# Fitting a helical minibinder to a strand surface of DNA polymerase V

A surface that mixes oily side chains with charged ones poses two problems at once. A binder must shield the nonpolar groups from water while supplying partners for any polar groups it covers. The target here, the autoproteolytic subunit of the bacterial translesion error-prone DNA polymerase V, presents such a surface, mostly on β-strands.

Target sequence: MTINYLGLISASDLPASFTKFFVEPVSVGFPSPANDYLESPIDLNKYLIKNGAATFLVRVSGDSMLNANIADQAILIVDRSLKPKHGSIVVASLDGDFVCKRLQLKPRLCLLPENPKYEPIYIQHGQDLDIMGTVTAAINKFE

Starting minibinder, 93 residues: SEFAEVFVALSLELIAEQNGAKPNDKLVKELLDRFKKAAEKNKGKFTDKMKKQAELLISLFEKTLSLTSKKEKIKVLMYLVFKFMEFLADINN

This is the structural model for those sequences.
């Protein structure tokens, strides 16, 4: 797994992005008057980012987190202000190598892949684990 | 701030090296010197935590400069950028 730093995120550096959502799905496959039920446009920055000053972006390479809906080449939104807890998805340095894994604190400290093809990483005596931040969202592009 | 300017330049160097650019040790040495000067100027305002953070950052600057492997330099440089973010958050509080 490879982690590439993409940059900080700042509300002042990114224009607001808006996406309209339909409240109800079209059940019969033709136009619906559902426009009366549209929610307000969503601001993707506000939706995705709780604390912009504490947030950075990385790109992941590999599929070890696939079952957590983190595909190869996903962009991770990482928040340094969130204290990682049992079950958090984290970006961490382990002996100088950067990884994205699920943090298990109990019964034993380890980094869990979200893909059965990969083994848990149990933190051994003498290993340096440093958590860089908590992953709050992943962006998968299908182009 | 002087610290933010160093951080921005350092983070741009990391991005460049991740994308295949030749390591720019001259720039990184200059950024280390600017960081040390800024740290000395502001040392009266540092908590004990921030003094330790500054020492760590200096050691990471020196570590990436001492490495010859491009892959290992990028790993240390990335760790330096992440720890620098932590320092900036503390100095701005």
């Amino acid at each position: 797994m490879t982690i590439n730093y993409l940059g900080l995120i700042s509300a002042s550096d990114l224009p607001a992005s808006f996406t309209k959502f339909f409240v109800e799905p079209v059940s019969v496959g033709f136009p619906s008057p559902a426009n009366d039920y549209l929610e307000s446009p969503i601001d993707l920055n506000k939706y995705l980012i709780k604390n912009g000053a504490a947030t950075f972006l990385v790109r992941v390479s590999g599929d070890s987190m696939l079952n957590a809906n983190i595909a190869d080449q996903a962009i991770l939104i990482v928040d340094r202000s969130l204290k990682p807890k049992h079950g958090s998805i984290v970006v961490a340095s382990l002996d100088g190598d950067f990884v994205c894994k699920r943090l298990q604190l109990k019964p034993r400290l380890c980094l869990l892949p979200e893909n059965p093809k990969y083994e848990p990483i149990y933190i051994q005596h003498g290993q340096d684990l440093d958590i860089m931040g908590t992953v709050t969202a992943a962006i998968n592009k299908f182009e | 701030s002087e610290f933010a300017e160093v951080f921005v330049a350092l983070s741009l160097e990391l991005i460049a090296e991740q994308n295949g650019a030749k390591p720019n040790d001259k720039l990184v040495k200059e950024l280390l010197d600017r960081f040390k000067k800024a740290a000395e100027k502001n040392k009266g305002k540092f908590t004990d935590k921030m003094k330790k953070q500054a020492e760590l950052l200096i050691s990471l600057f020196e570590k990436t400069l001492s490495l010859t492997s491009k892959k290992e330099k990028i790993k240390v440089l990335m760790y330096l950028v992440f720890k620098f973010m932590e320092f900036l958050a503390d100095i701005n509080n």

Every structure and effect described here is computed by a predictive model, and none is measured.

Target I3, Y5, L8, F56, F98 and M132 supply the nonpolar surface, while target R80, D97 and D130 supply the charges. The starting binder meets them with helix 1, which lies against target N4, Y5 and L8, and helix 4, which spans the aromatic residues and reaches both aspartates. Each trial mutates the best design so far, and all mutations refer to the binder.

## 1. E5N

Were the binder to take on E5N, the predicted result would be about the same binding as the starting design. Neither glutamate nor asparagine at this helix 1 position makes a steady target contact, which may be why removing the charge matters little. The mutation is not kept.

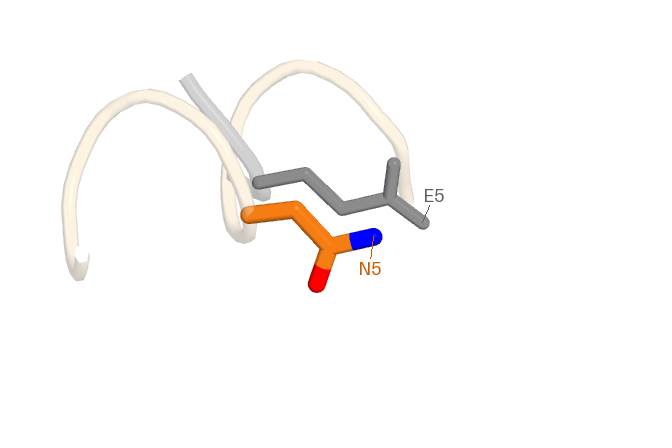
Binder mutation E5N, with the old side chain gray and the new one orange; target residues, blue in these close-ups, are too distant to appear here. Each close-up shows one of several predicted models, with close polar atoms joined by dashes; the description keeps to bonds found in a majority of the models.

## 2. M78S

According to the prediction, M78S makes the binder worse at holding the target. M78, on helix 4, rests against target I3 and F98. The variant cannot be placed reliably on the target, so its contacts are unknown, but a short, polar serine probably cannot fill that nonpolar space. M78 stays.

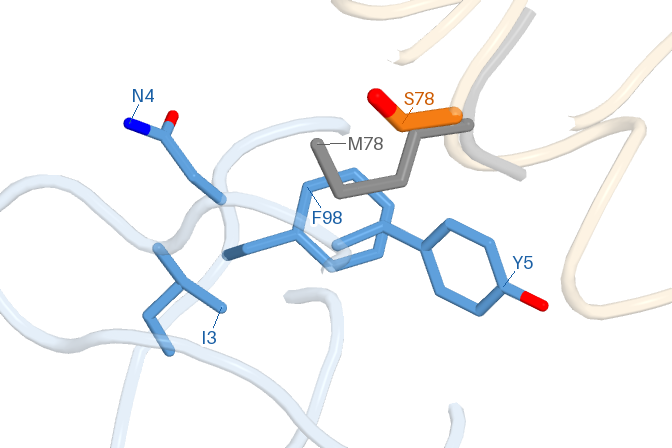
Binder M78S with target I3, N4, Y5 and F98.

## 3. F7Y/K75H/K83L

In this model, F7Y/K75H/K83L appears to leave the binder far worse at binding the target. F7 on helix 1 originally contacts target L8, while K75 and K83 on helix 4 form salt bridges with target D97 and D130, respectively. No dependable complex emerges for the variant. Leaving both aspartates without their lysines is a plausible cost, though it cannot be separated from the added hydroxyl at position 7. The starting design stands.

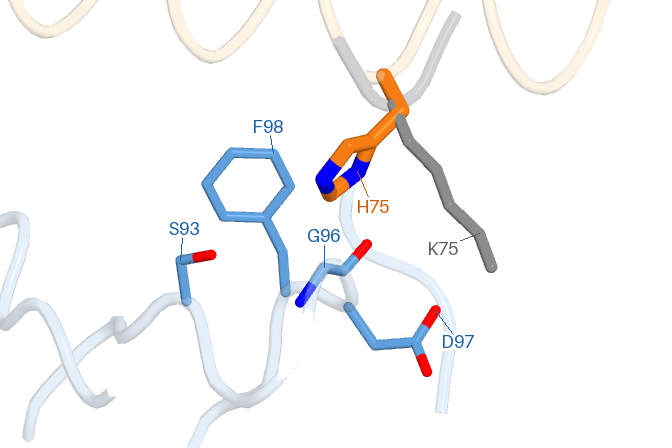
Binder K75H with target S93, G96, D97 and F98.

## 4. E5N/S11E/E17M

Predicted binding by the E5N/S11E/E17M variant surpasses that of the best design so far. All three positions lie on helix 1. Where S11 only grazes target Y5, E11 lies against it, hydrogen-bonds to it and makes another hydrogen bond to the backbone of target L8. Binder M78 also gains contact with Y5, while binder I15 loses its packing there.

Glutamate's longer reach and hydrogen-bond-accepting carboxylate offer the likeliest explanation, since positions 5 and 17 have no steady target contact before or after. S11E is not tested alone, however. All three mutations are carried forward.

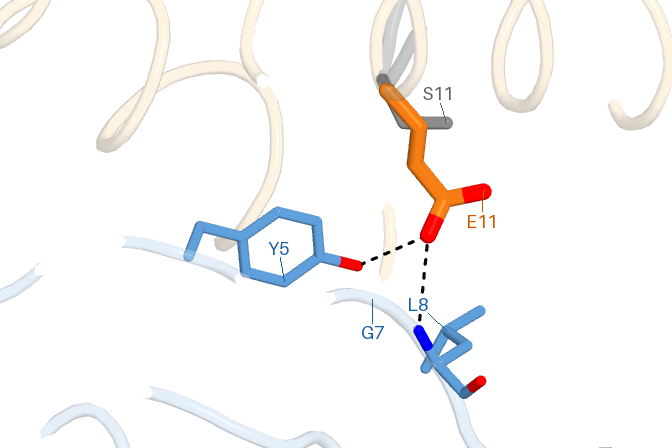
Binder S11E with target Y5, G7 and L8.

## 5. E11N/Y79L/A89D

For E11N/Y79L/A89D against the best design so far, the prediction reads: far worse. On helix 4, Y79 sits against target S93, F98, D130 and M132 and hydrogen-bonds to D130, whereas leucine merely brushes F98 and D130. N11 keeps the interactions with target Y5 and reaches target F18, but loses the bond to the target L8 backbone. D89, also on helix 4, turns a marginal contact with target R80 into a salt bridge, which apparently cannot offset the losses. None is kept.

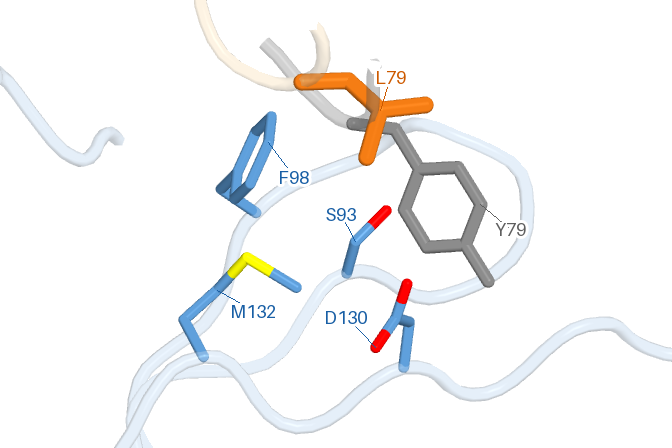
Binder Y79L with target S93, F98, D130 and M132.

## 6. L14N

The computed verdict on L14N is a greatly impaired binder. L14 on helix 1 presses against target Y5, which asparagine hardly reaches. A backbone hydrogen bond appears between binder M85 and target R80 without rescuing the design. This single mutation suggests that nonpolar cover for the Y5 ring matters a great deal, and L14 is retained.

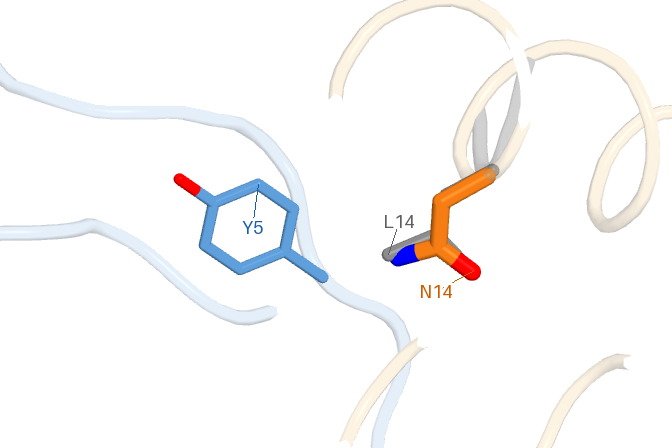
Binder L14N with target Y5.

## 7. I15M/Y79N/M85W

Were the binder to take on I15M/Y79N/M85W, the expected result would be a large loss of binding. Beforehand, I15 only skims target Y5 and L6, Y79 bonds to target D130, and M85 on helix 4 contacts target Y5, L8, F56 and R80. The variant has no trustworthy placement. Asparagine may be too small to replace the tyrosine and tryptophan too bulky to replace the methionine, but their shares are unknown. All three are dropped.

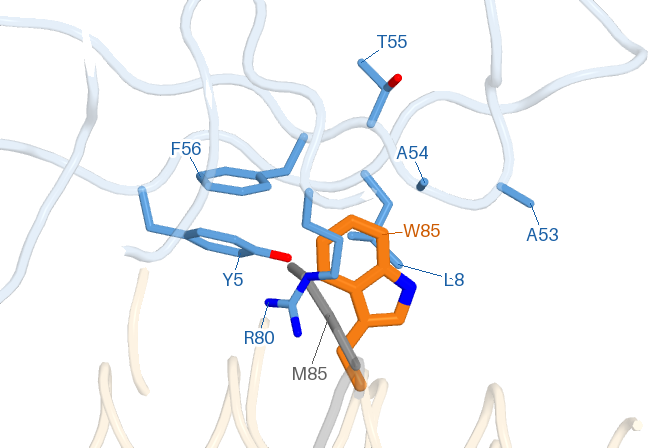
Binder M85W with nearby target residues, including Y5, L8, F56 and R80.

## 8. I15E/Q18R/E86M

According to the prediction, I15E/Q18R/E86M makes the binder much worse at holding the target. Q18 on helix 1 fits against target N4 and Y5 and hydrogen-bonds to the Y5 backbone. R18 keeps only a glancing contact with N4, and E15 has no steady partner. On helix 4, M86 gains packing with target R80 and M132, and binder D90 gains a salt bridge with R80. The lost grip on the strand, for which a glutamine amide is well suited, may outweigh these additions. The set is discarded.

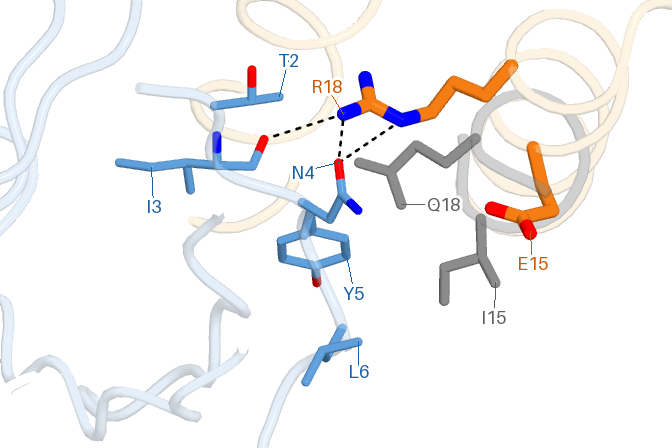
Binder Q18R and I15E with target T2, I3, N4, Y5 and L6.

## 9. Q18L/M78R/F82L

In this model, Q18L/M78R/F82L appears to leave the binder far worse at binding, and its position on the target is uncertain. Any of the three could contribute. L18 cannot make glutamine's hydrogen bond to the target backbone. R78 brings a charge to where methionine meets target I3, Y5 and F98. L82 removes the helix 4 ring that contacts target Y5, F56, F98 and M132. The best design so far is unchanged.

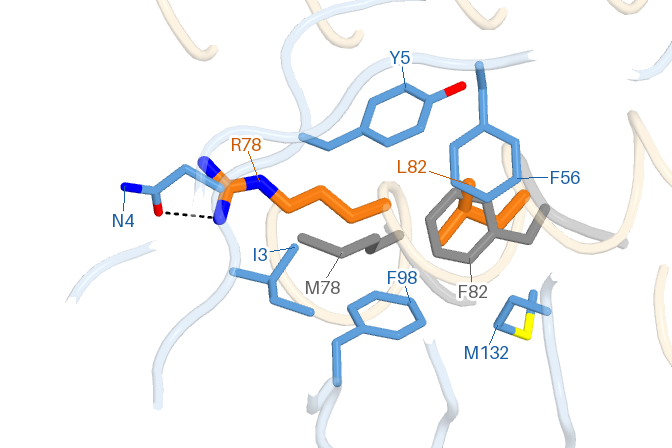
Binder F82L and M78R with target I3, N4, Y5, F56, F98 and M132.

## 10. F82R

Modelled binding by the F82R variant trails far behind that of the best design so far. F82 sits among the target's aromatic rings and M132, and with arginine there the model finds no convincing complex. The likely reason is that this oily patch offers little to replace the water around a charged group. F82 stays.

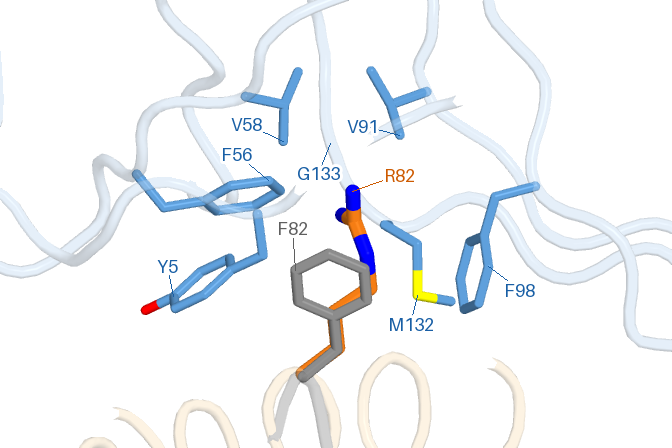
Binder F82R, laid onto the earlier design's pose, with target residues including Y5, F56, F98 and M132.

## 11. L77H

For L77H against the best design so far, the prediction reads: better. Position 77 is on helix 4, next to M78, but neither leucine nor histidine makes a steady target contact. The contacts do not explain the gain. L77H is carried forward.

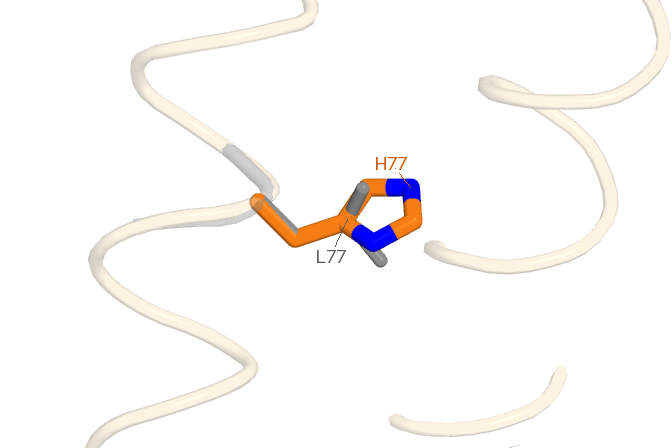
Binder L77H, with no target residue near enough to be drawn.

## 12. E11Q/E72K/Y79L

The computed verdict on E11Q/E72K/Y79L is a severely impaired binder. Q11 keeps the packing and hydrogen bond with target Y5 but loses the bond to the target L8 backbone. L79 only grazes target F98, D130 and M132 and has no hydroxyl to offer D130. Position 72 on helix 4 has no steady contact in either form, and binder I15 regains packing with Y5.

As in trial 5, positions 11 and 79 lose interactions together, so neither can be assigned the whole cost. None of the mutations is kept.

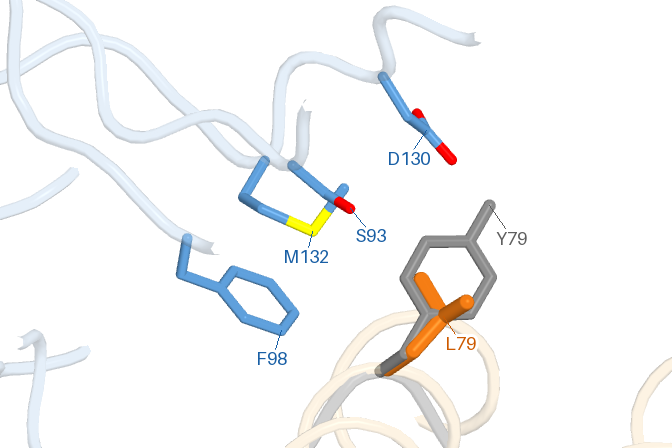
Binder Y79L beside target S93, F98, D130 and M132.

## 13. E11M/K75F/Y79W

Were the binder to take on E11M/K75F/Y79W, predicted binding would fall sharply. The mutations remove the carboxylate that bonds to target Y5 and L8, the charge that pairs with target D97, and the hydroxyl that bonds to target D130. The new contacts cannot be read with confidence, but nonpolar bulk seems a poor substitute for this set of polar partners. The variant is set aside.

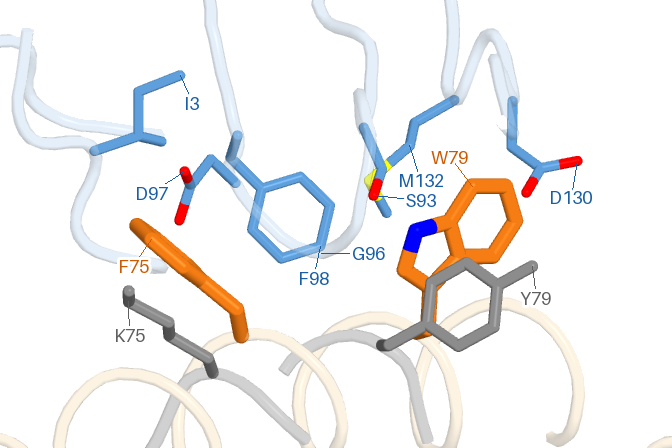
Binder Y79W and K75F with target residues including S93, D97, F98, D130 and M132.

## 14. E11M/Q18E/K83R

According to the prediction, E11M/Q18E/K83R makes the binder far worse at holding the target, and no reliable arrangement emerges. M11 cannot reproduce glutamate's hydrogen bonds, and E18 replaces the amide beside the target Y5 backbone with a charged group that normally cannot donate a hydrogen bond. R83 preserves the charge that pairs with target D130 but changes its shape. The helix 1 changes look more disruptive chemically, although none is isolated. All are dropped.

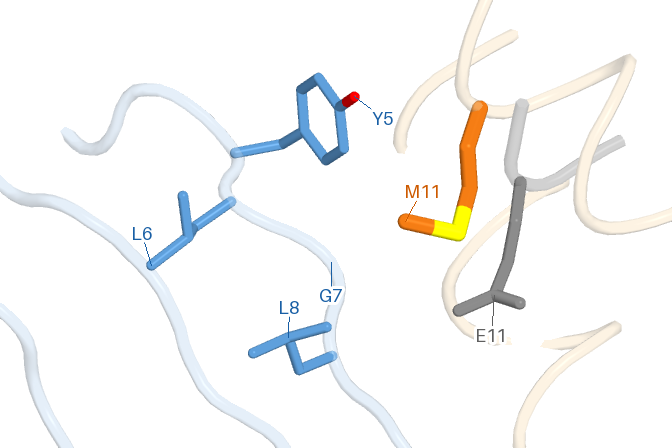
Binder E11M with target Y5, L6, G7 and L8.

## 15. E11D/H77L/Y79K

In this model, E11D/H77L/Y79K appears to leave the binder much worse at binding, without a well-defined complex. The shorter D11 may fail to span target Y5 and the L8 backbone, and H77L undoes the favorable mutation of trial 11. K79 could in principle pair with target D130, but it has no ring to lay against target F98 and M132. The best design so far stands.

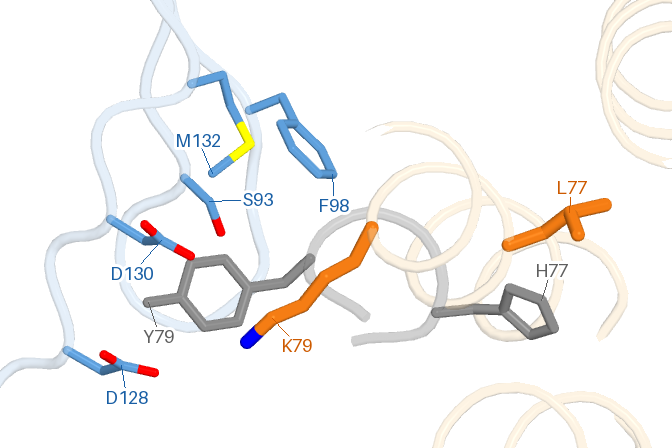
Binder Y79K and H77L with target S93, F98, D128, D130 and M132.

## 16. E30D/F61M/M85A

Predicted binding by the E30D/F61M/M85A variant trails that of the best design so far. A85 keeps contact with target F56 and makes a backbone hydrogen bond to target R80, but gives up methionine's packing with target Y5, L8 and R80. A close approach of like charges, binder E86 and target D130, also disappears. Positions 30 on helix 2 and 61 on helix 3 have no steady target contact before or after, though they might affect the binder's fold. The cause is unresolved, and the set is not kept.

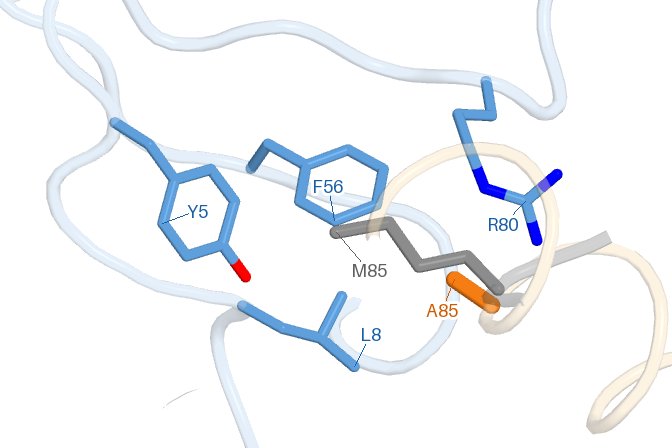
Binder M85A with target Y5, L8, F56 and R80.

## 17. L12S/S66K/M85A

For L12S/S66K/M85A against the best design so far, the prediction reads: better. A85 now rests only on target F56, and binder F82 loses contact with target Y5. Positions 12 on helix 1 and 66 on helix 3 make no steady target contact in either form.

Binder E86 is again no longer close to target D130, which could ease repulsion, but that also happens in trial 16 with the opposite outcome. The accompanying mutations therefore seem to matter in ways the contacts do not explain. All three are carried forward.

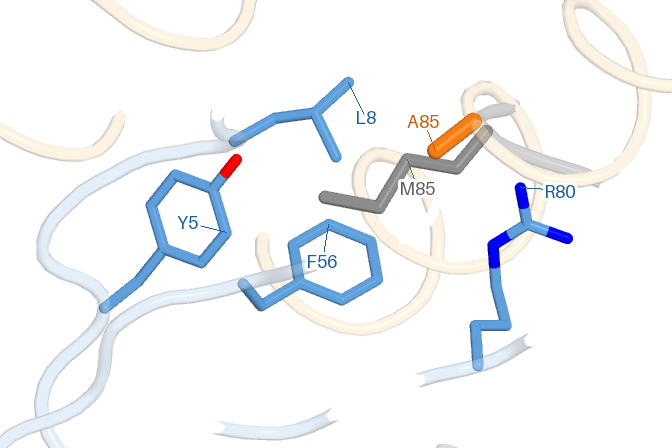
Binder M85A in the L12S/S66K/M85A variant, with target Y5, L8, F56 and R80.

## The resulting design

The best design overall comes from trial 17 and carries E5N/S11E/L12S/E17M/S66K/L77H/M85A. It is predicted to bind far better than the starting design, and its interface is modelled with confidence.

Final sequence: SEFANVFVALESELIAMQNGAKPNDKLVKELLDRFKKAAEKNKGKFTDKMKKQAELLISLFEKTLKLTSKKEKIKVHMYLVFKFAEFLADINN

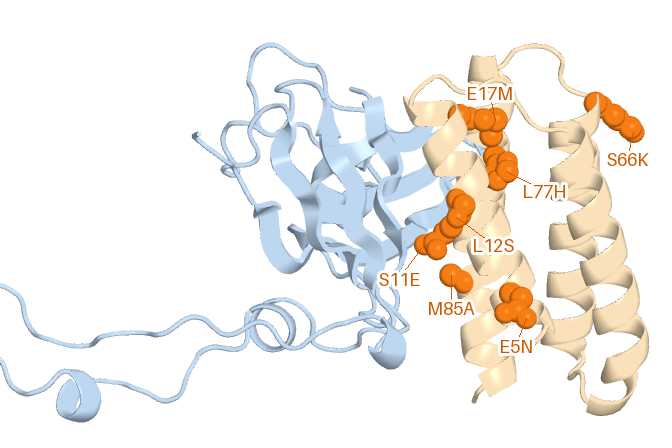
The whole final complex, with the target pale blue, the binder pale orange and side chains that differ from the start as orange spheres.

## What this target wants from a binder

On helix 1, the predictions favor nonpolar cover for target Y5 together with hydrogen bonds to its strand. Binder L14 supplies the cover, E11 bonds to target Y5 and the L8 backbone, Q18 bonds to the Y5 backbone, and F7 rests against L8.

On helix 4, they favor a nonpolar center of M78, V81 and F82 over the target's aromatic residues. Binder Y79 offers both a ring for packing and a hydroxyl for target D130, while K75 and K83 pair with target D97 and D130. Alanine can serve at position 85 in a suitable background, and histidine is favored over leucine at 77 despite having no steady contact.

The clearest things to avoid, each tested alone, are the small polar replacements L14N and M78S and the charged replacement F82R. Every variant that replaces E11, Q18, Y79 or either interface lysine is also predicted to bind far worse, though always with other mutations present. New salt bridges to target R80 do not rescue the variants that gain them, so the predictions favor preserving the central packing and hydrogen bonds before adding contacts at the edge.